Designing a minibinder against a bacterial peptidase A2 domain-containing protein

The target is a peptidase A2 domain-containing protein from bacteria.

Target sequence: MKIHVREGLPFVTVALVYQGKKLELAEVLIDTGSAGTIFSSDKVASIGLVAEPHDPIHQIRGVGGYEFVFIKRINGLIMGTVEVNDFEIEIGAMDYGFGIEGIIGMDFLRQGKIIIDLERLELKEGNK

Starting binder sequence: PEKTVKFRKKDLFFLQEILEKMKYVADKVENGENQEDAFEIFKEIVEFMGPYIGDLEEELEAQ

The two are predicted to dock like this:
């Protein structure tokens, strides 16, 4: 999987699978400083990832203050050849002014056993 | 001029989430259905309104 560097930051393409629908997002930031994986509500609404009364709310702290997200469990999150099924994501406004569609955090990177190769600008699945 | 706080996209997003929860609670209370479930969602609304108001107060003070 190739890393696309934009404004000095590492971006990748991912696909979300939810209730038989698949959505590809091309501008997803790799962020080892984030514990969770979050996607923009505007971007994921098209496959039915919208807030429902039973979706838990979480408060997260970002550089611009507090942000509130709702929690969804999706059928799969795919990055290149790596797929993590039955995966919990955060969904928020994500209005950062950079056209960021989502953030892949440490939860996915660890579960997917990802190696980040910054020399070659690639993501690799690690050995077991 | 007085201090102002710009209404942010994340504010609308939060308030929309809360409104959907409030609609659900109101419907279940009115119909007498799923009362325990509705009460848990009501408690969640209360739990997060405080921090949300705190965030708005911080934005106002940052002016």
């Amino acid at each position: 999987m190739k890393i696309h560097v934009r404004e000095g930051l590492p971006f990748v393409t991912v696909a979300l699978v939810y209730q038989g629908k698949k959505l590809e997002l091309a501008e997803v930031l790799i962020d080892t400083g984030s514990a969770g994986t979050i996607f923009s509500s505007d971007k994921v609404a098209s496959i039915g990832l919208v807030a429902e009364p039973h979706d838990p709310i979480h408060q997260i702290r970002g550089v611009g203050g507090y942000e509130f997200v709702f929690i969804k469990r999706i059928n799969g999150l795919i990055m290149g050849t790596v797929e993590v099924n039955d995966f919990e994501i955060e969904i928020g406004a994500m209005d950062y002014g950079f056209g960021i569609e989502g953030i892949i955090g440490m939860d996915f990177l660890r579960q997917g056993k990802i190696i980040i190769d910054l020399e070659r600008l690639e993501l690799k699945e690690g050995n077991k | 001029p007085e201090k102002t706080v710009k209404f942010r996209k994340k504010d609308l997003f939060f308030l929309q989430e809360i409104l959907e929860k409030m609609k659900y609670v109101a419907d279940k209370v009115e119909n007498g259905e799923n009362q325990e479930d509705a009460f848990e969602i009501f408690k969640e609304i209360v739990e997060f309104m405080g921090p949300y108001i705190g965030d708005l107060e911080e934005e106002l003070e940052a002016q």

Every structure and every effect described here is computed, and none has been confirmed by experiment.

1. We begin with I41F, in the binder's second helix, and predicted binding is sharply reduced. Ile41 rests against the target's Pro53 and His54, whereas with phenylalanine the binder cannot be placed reliably. The ring may be too bulky to fit beside this loop. The starting design remains our template, the best design so far, on which each variant is built and against which it is judged.

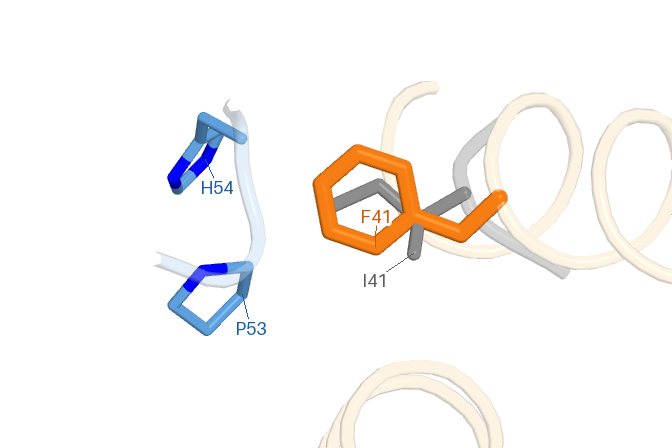
The I41F swap beside target Pro53 and His54, with the old side chain in gray, the new one in orange and the target's residues in blue. Only one of the repeated predictions is pictured each time, with dashes for its possible hydrogen bonds; the description keeps to bonds found in a majority of the models.

2. With K21H, in the first helix, the predicted effect is strongly negative. Lys21 hydrogen-bonds to the backbone of target Pro53 and Asp55 while lying against Pro53 and Ile57. The histidine variant yields no trustworthy arrangement to inspect, but a shorter, mostly neutral side chain plausibly cannot reproduce those bonds. We keep the lysine.

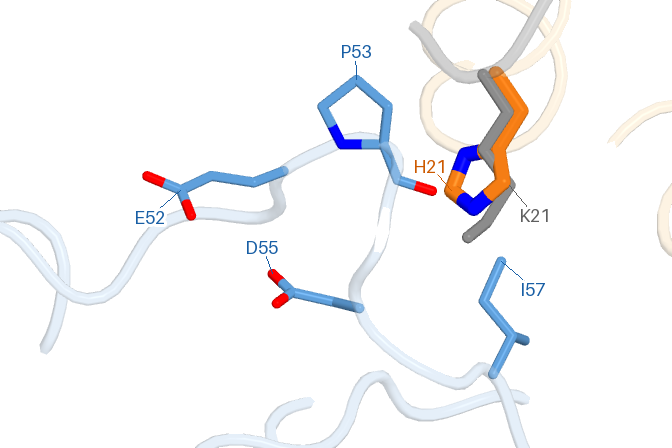
The K21H swap with target Glu52, Pro53, Asp55 and Ile57.

3. One position earlier comes E20V, and predicted binding is greatly improved. Glu20 only grazes the target's Pro53, while valine settles against Ala51, Glu52 and Pro53. A compact nonpolar group probably suits this loop surface, and removing a negative charge near target Glu52 may help as well. This variant becomes the template.

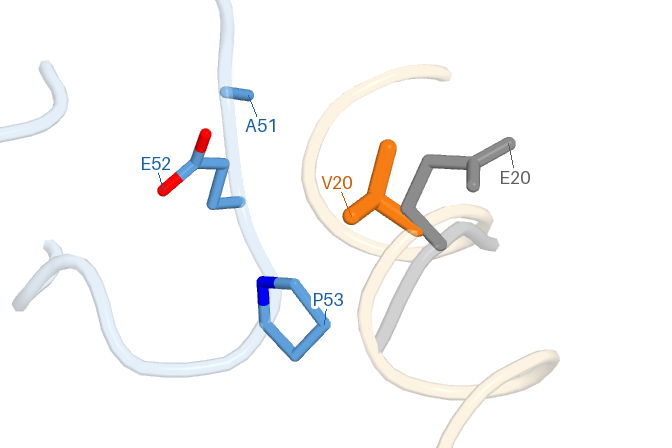
The E20V swap with target Ala51, Glu52 and Pro53.

4. E17M, also in the first helix, has a positive predicted effect. Glu17 touches target Phe70 and hydrogen-bonds to its backbone. Methionine gives up that bond but reaches across Ile57, Phe68, Val69 and Phe70, a hydrophobic patch on the target's strands. Covering the patch appears to outweigh the losses, which include binder Lys10's bond to the target's Gly64 backbone and binder Phe48's contact with target His58. Met17 joins Val20 in the template.

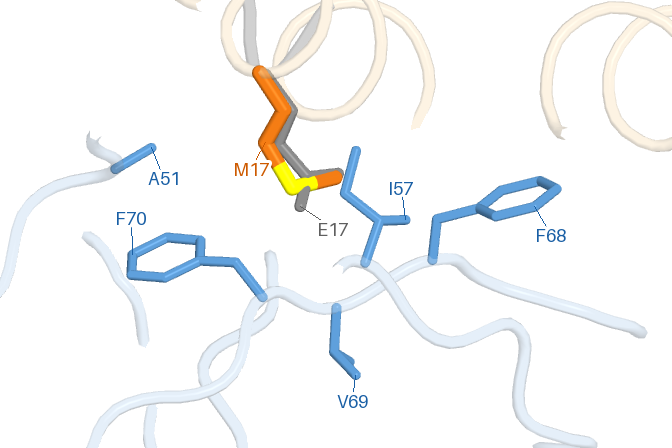
The E17M swap among target Ala51, Ile57, Phe68, Val69 and Phe70.

5. In the second helix, D55W leaves predicted binding unchanged. Tryptophan leans on target Tyr66, as the aspartate does, and finds no new partner despite its size. Elsewhere, binder Arg8 gains a hydrogen bond to the Tyr66 backbone, while binder Lys10 loses its own and forms a salt bridge with target Glu67. The rearrangement brings no evident net benefit, and the swap is dropped.

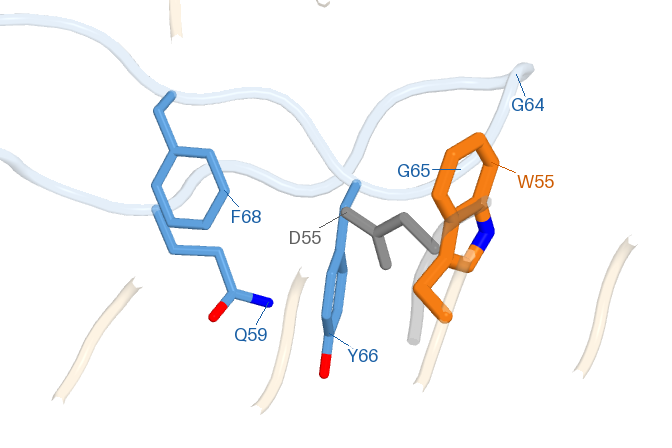
The D55W swap with target Gln59, Gly64, Gly65, Tyr66 and Phe68.

6. Now P51M and D55N come together in the second helix, and predicted binding is improved. Met51 keeps the proline's contact with target Phe68 and extends to Gln59. Asn55 stays against target Tyr66 and adds a hydrogen bond to that same Gln59. Either new contact could help, as could removing a proline from a helix, but this variant cannot divide the credit. Both swaps enter the template.

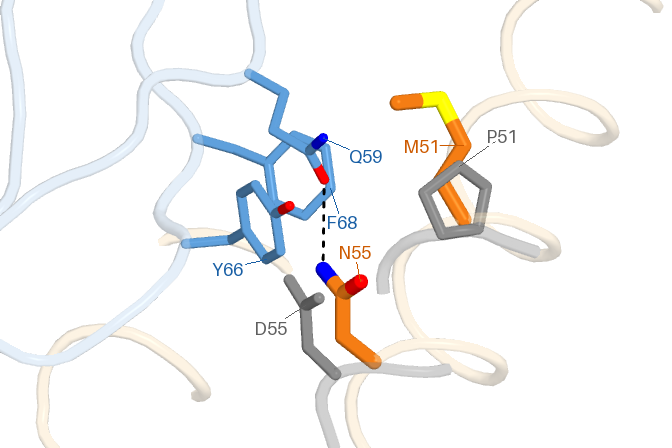
The P51M and D55N swaps with target Gln59, Tyr66 and Phe68.

7. For N31K, in the first helix, the predicted effect is neutral. Neither asparagine nor lysine makes lasting contact with the target here, so the added charge presumably has nothing to act on. The template keeps Asn31.

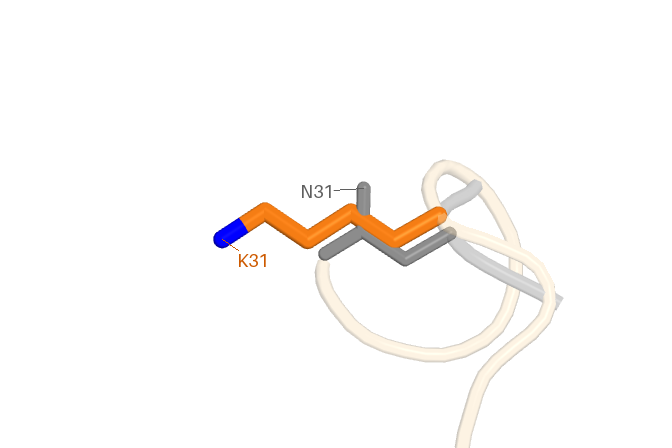
The N31K swap, with no target residue near enough to be drawn.

8. Early in the first helix we have K9Q, and predicted binding is essentially unchanged. Lys9 forms a salt bridge with target Asp42 and lies against Asp95, and glutamine retains only the Asp95 contact. The bridge therefore seems to contribute little, as is common for charge pairs that must compete with water. Lys9 stays.

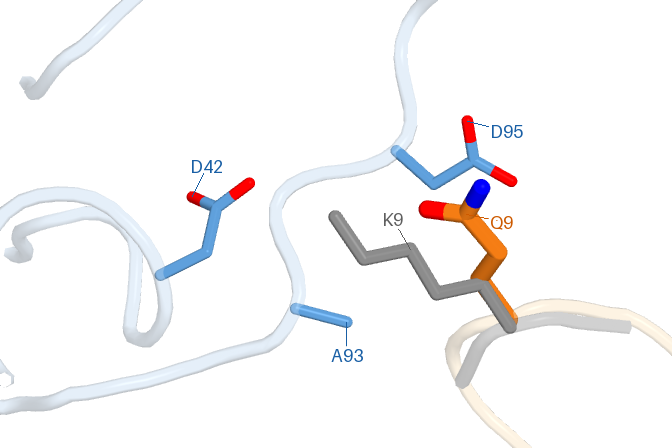
The K9Q swap with target Asp42, Ala93 and Asp95.

9. Pairing Y24F in the first helix with Y52R in the second reduces predicted binding. Phe24 still meets target Pro53 and His54, Arg52 still meets target Phe68, and binder Ile41 gains a contact with Pro53, so the contacts do not explain the decline. The missing hydroxyl at position 24 might matter, or arginine might be a poorer partner for Phe68 than an aromatic ring. Neither swap is kept.

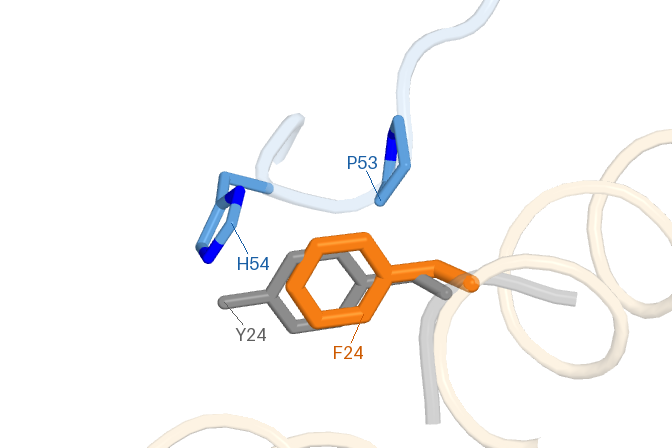
The Y24F swap with target Pro53 and His54.

10. The neighbouring swaps F13I and F14W, in the first helix, have a negative predicted effect. Phe13 spreads over the target's Ser41, Phe70, Ile91, Gly92 and Ala93, of which isoleucine reaches only Ala93. Trp14 keeps its predecessor's contact with target Phe68, and binder Lys9 picks up Ala93. Lost coverage at position 13 is the likelier cause, although the tryptophan cannot be ruled out. Both phenylalanines remain in the template.

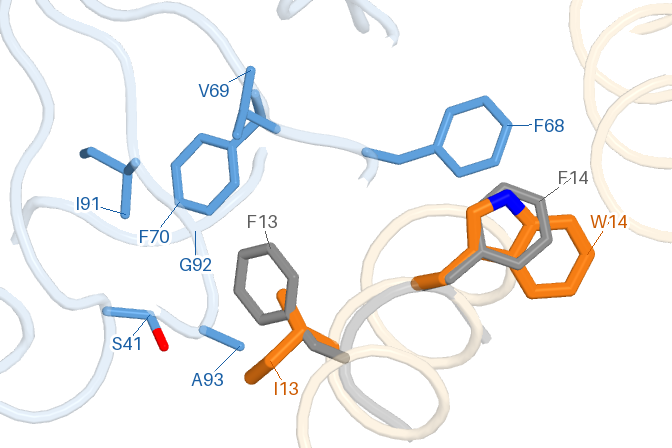
The F13I and F14W swaps with target Ser41, Phe68, Val69, Phe70, Ile91, Gly92 and Ala93.

11. We return to position 21 with K21R, and predicted binding is unchanged. Arginine reproduces the lysine's hydrogen bonds to the backbone of target Pro53 and Asp55, along with its contacts on Pro53 and Ile57. Binder Val20 slips off target Ala51, and binder Phe48 off target Phe68, at no apparent net cost. Set beside the histidine variant, this suggests that the site favors a long, positively charged hydrogen-bond donor. The template retains lysine.

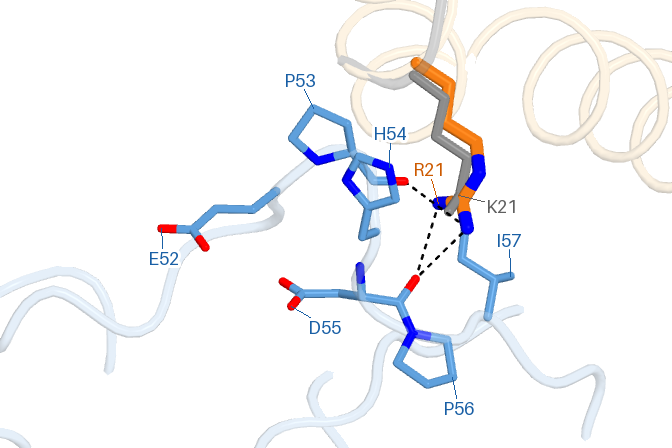
The K21R swap alongside the target stretch from Glu52 to Ile57.

12. The predicted effect of I18L, in the first helix, is neutral. Isoleucine and leucine alike only brush the target's Ile57. Exchanging similar nonpolar side chains at such a marginal contact probably alters little that the target can sense, and Ile18 stays.

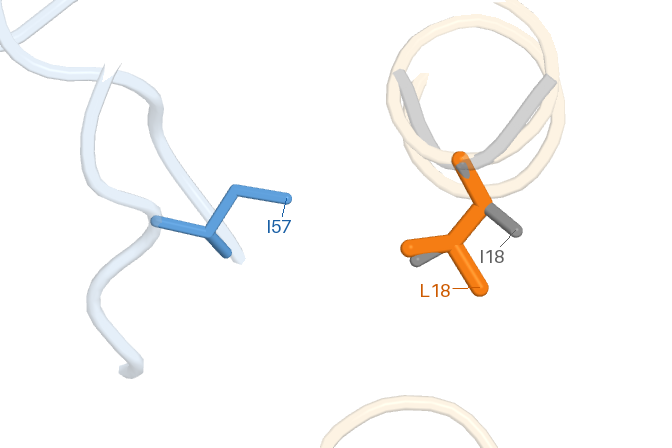
The I18L swap near target Ile57.

13. When K10D and K21L are combined in the first helix, predicted binding is greatly reduced. Lys10's hydrogen bond to the backbone of target Tyr66 disappears, and the aspartate brings a negative charge close to target Glu67. Leu21 still touches target Pro53, but loses Ile57 and has no side-chain donor for the backbone bonds. Binder Met17 and Val20 also lose target Val69 and Ala51 respectively, though binder Ile41 gains Pro53. Repulsion and lost hydrogen bonds could both contribute, and we cannot separate the swaps. Both are discarded.

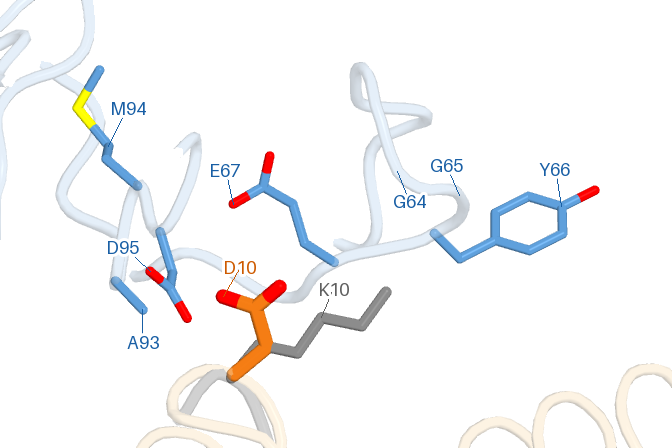
The K10D swap with the target stretches Gly64 to Glu67 and Ala93 to Asp95.

14. With F48A, in the second helix, predicted binding holds steady. Phe48 lies against target Ile57 and Phe68, whereas alanine scarcely reaches Phe68, and binder Met51 also loses touch with target Gln59. The contacts offer no clear reason why removing a whole ring is tolerated, although other binder residues, Met17 among them, still cover this patch. We continue with Phe48.

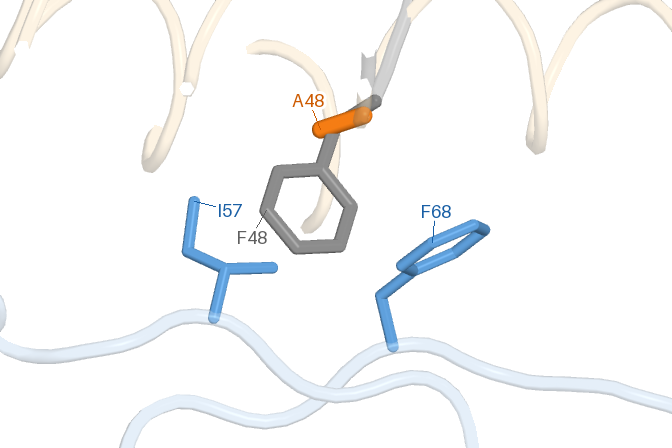
The F48A swap with target Ile57 and Phe68.

15. Y24N, in the first helix, gives a negative predicted effect. Tyr24 covers target Pro53 and His54, while the smaller asparagine reaches only Pro53, and binder Val20 loses target Ala51. Aromatic rings often sit favorably against proline and histidine, so this loop probably prefers tyrosine's broad face to a short amide. Tyr24 is retained.

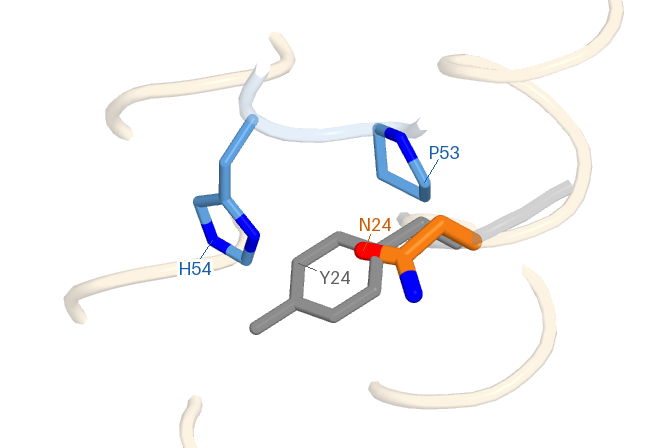
The Y24N swap with target Pro53 and His54.

16. Back in the second helix, M51Y leaves predicted binding about the same. Methionine touches target Gln59 and Phe68, and tyrosine touches only Phe68. As the F48A variant also suggests, the contact between position 51 and Gln59 seems dispensable. The template keeps Met51.

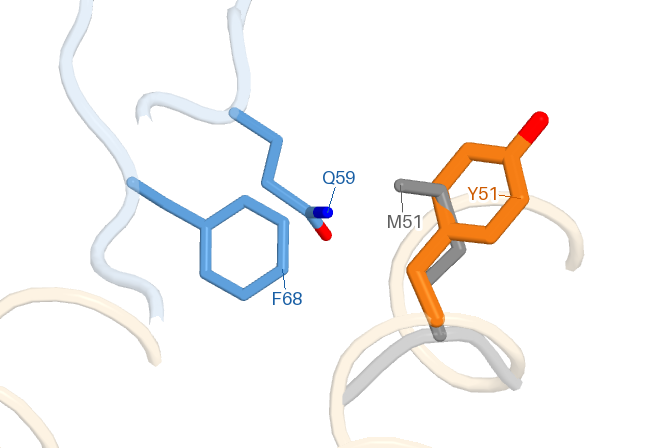
The M51Y swap with target Gln59 and Phe68.

17. For F13H, in the first helix, the predicted effect is neutral. Histidine preserves the contacts with target Phe70, Gly92 and Ala93, loses Ser41, and exchanges packing against Ile91 for a hydrogen bond to its backbone. Binder Lys10 also gains a contact with target Glu67. A flat ring seems to fit here, with the new bond perhaps making up for the lost packing. Phe13 stays.

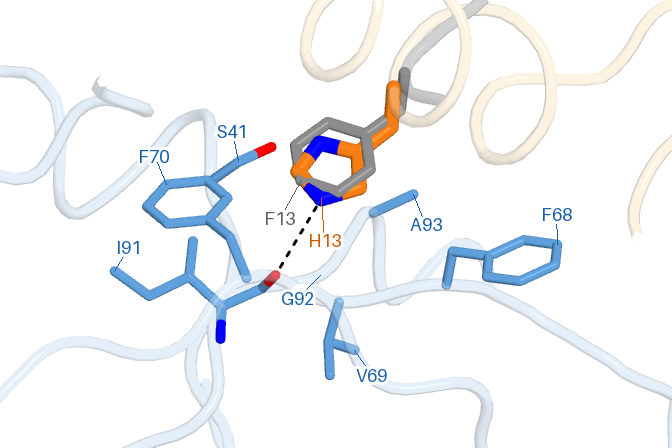
The F13H swap with target Ser41, Phe68, Val69, Phe70, Ile91, Gly92 and Ala93.

The best design overall is variant 6, which carries E17M, E20V, P51M and D55N. Its predicted binding is greatly improved over the start, and its interface is modelled with confidence.

Final binder sequence: PEKTVKFRKKDLFFLQMILVKMKYVADKVENGENQEDAFEIFKEIVEFMGMYIGNLEEELEAQ

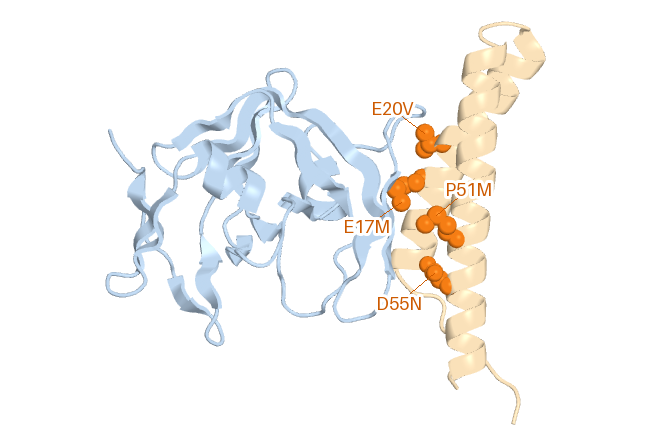
The whole final complex, with the target in pale blue, the binder in pale orange and the side chains that differ from the start as orange spheres.

So what does this target want from a binder? Along its loop from Ala51 to Asp55, the predictions favor a compact nonpolar residue such as valine at binder position 20, and lysine or arginine at 21 to hydrogen-bond with the backbone. They also favor tyrosine at 24 and isoleucine at 41, both beside target His54.

On the target's strands, the predictions favor methionine at binder position 17, spanning the hydrophobic patch around Phe68 and Phe70, and a flat ring, phenylalanine or histidine, at 13. Binder Met51 and Asn55 are favored as a pair, with tyrosine an acceptable alternative at 51. Binder positions 9, 18, 31 and 48 each tolerate the swap tried, so even a salt bridge or a large contacting ring need not be essential.

The predictions argue against glutamate at binder positions 17 and 20, histidine at 21, asparagine at 24 and phenylalanine at 41. They also disfavor the pairs Y24F with Y52R, F13I with F14W, and especially K10D with K21L, which gives up backbone hydrogen bonds and places an acid next to the target's Glu67.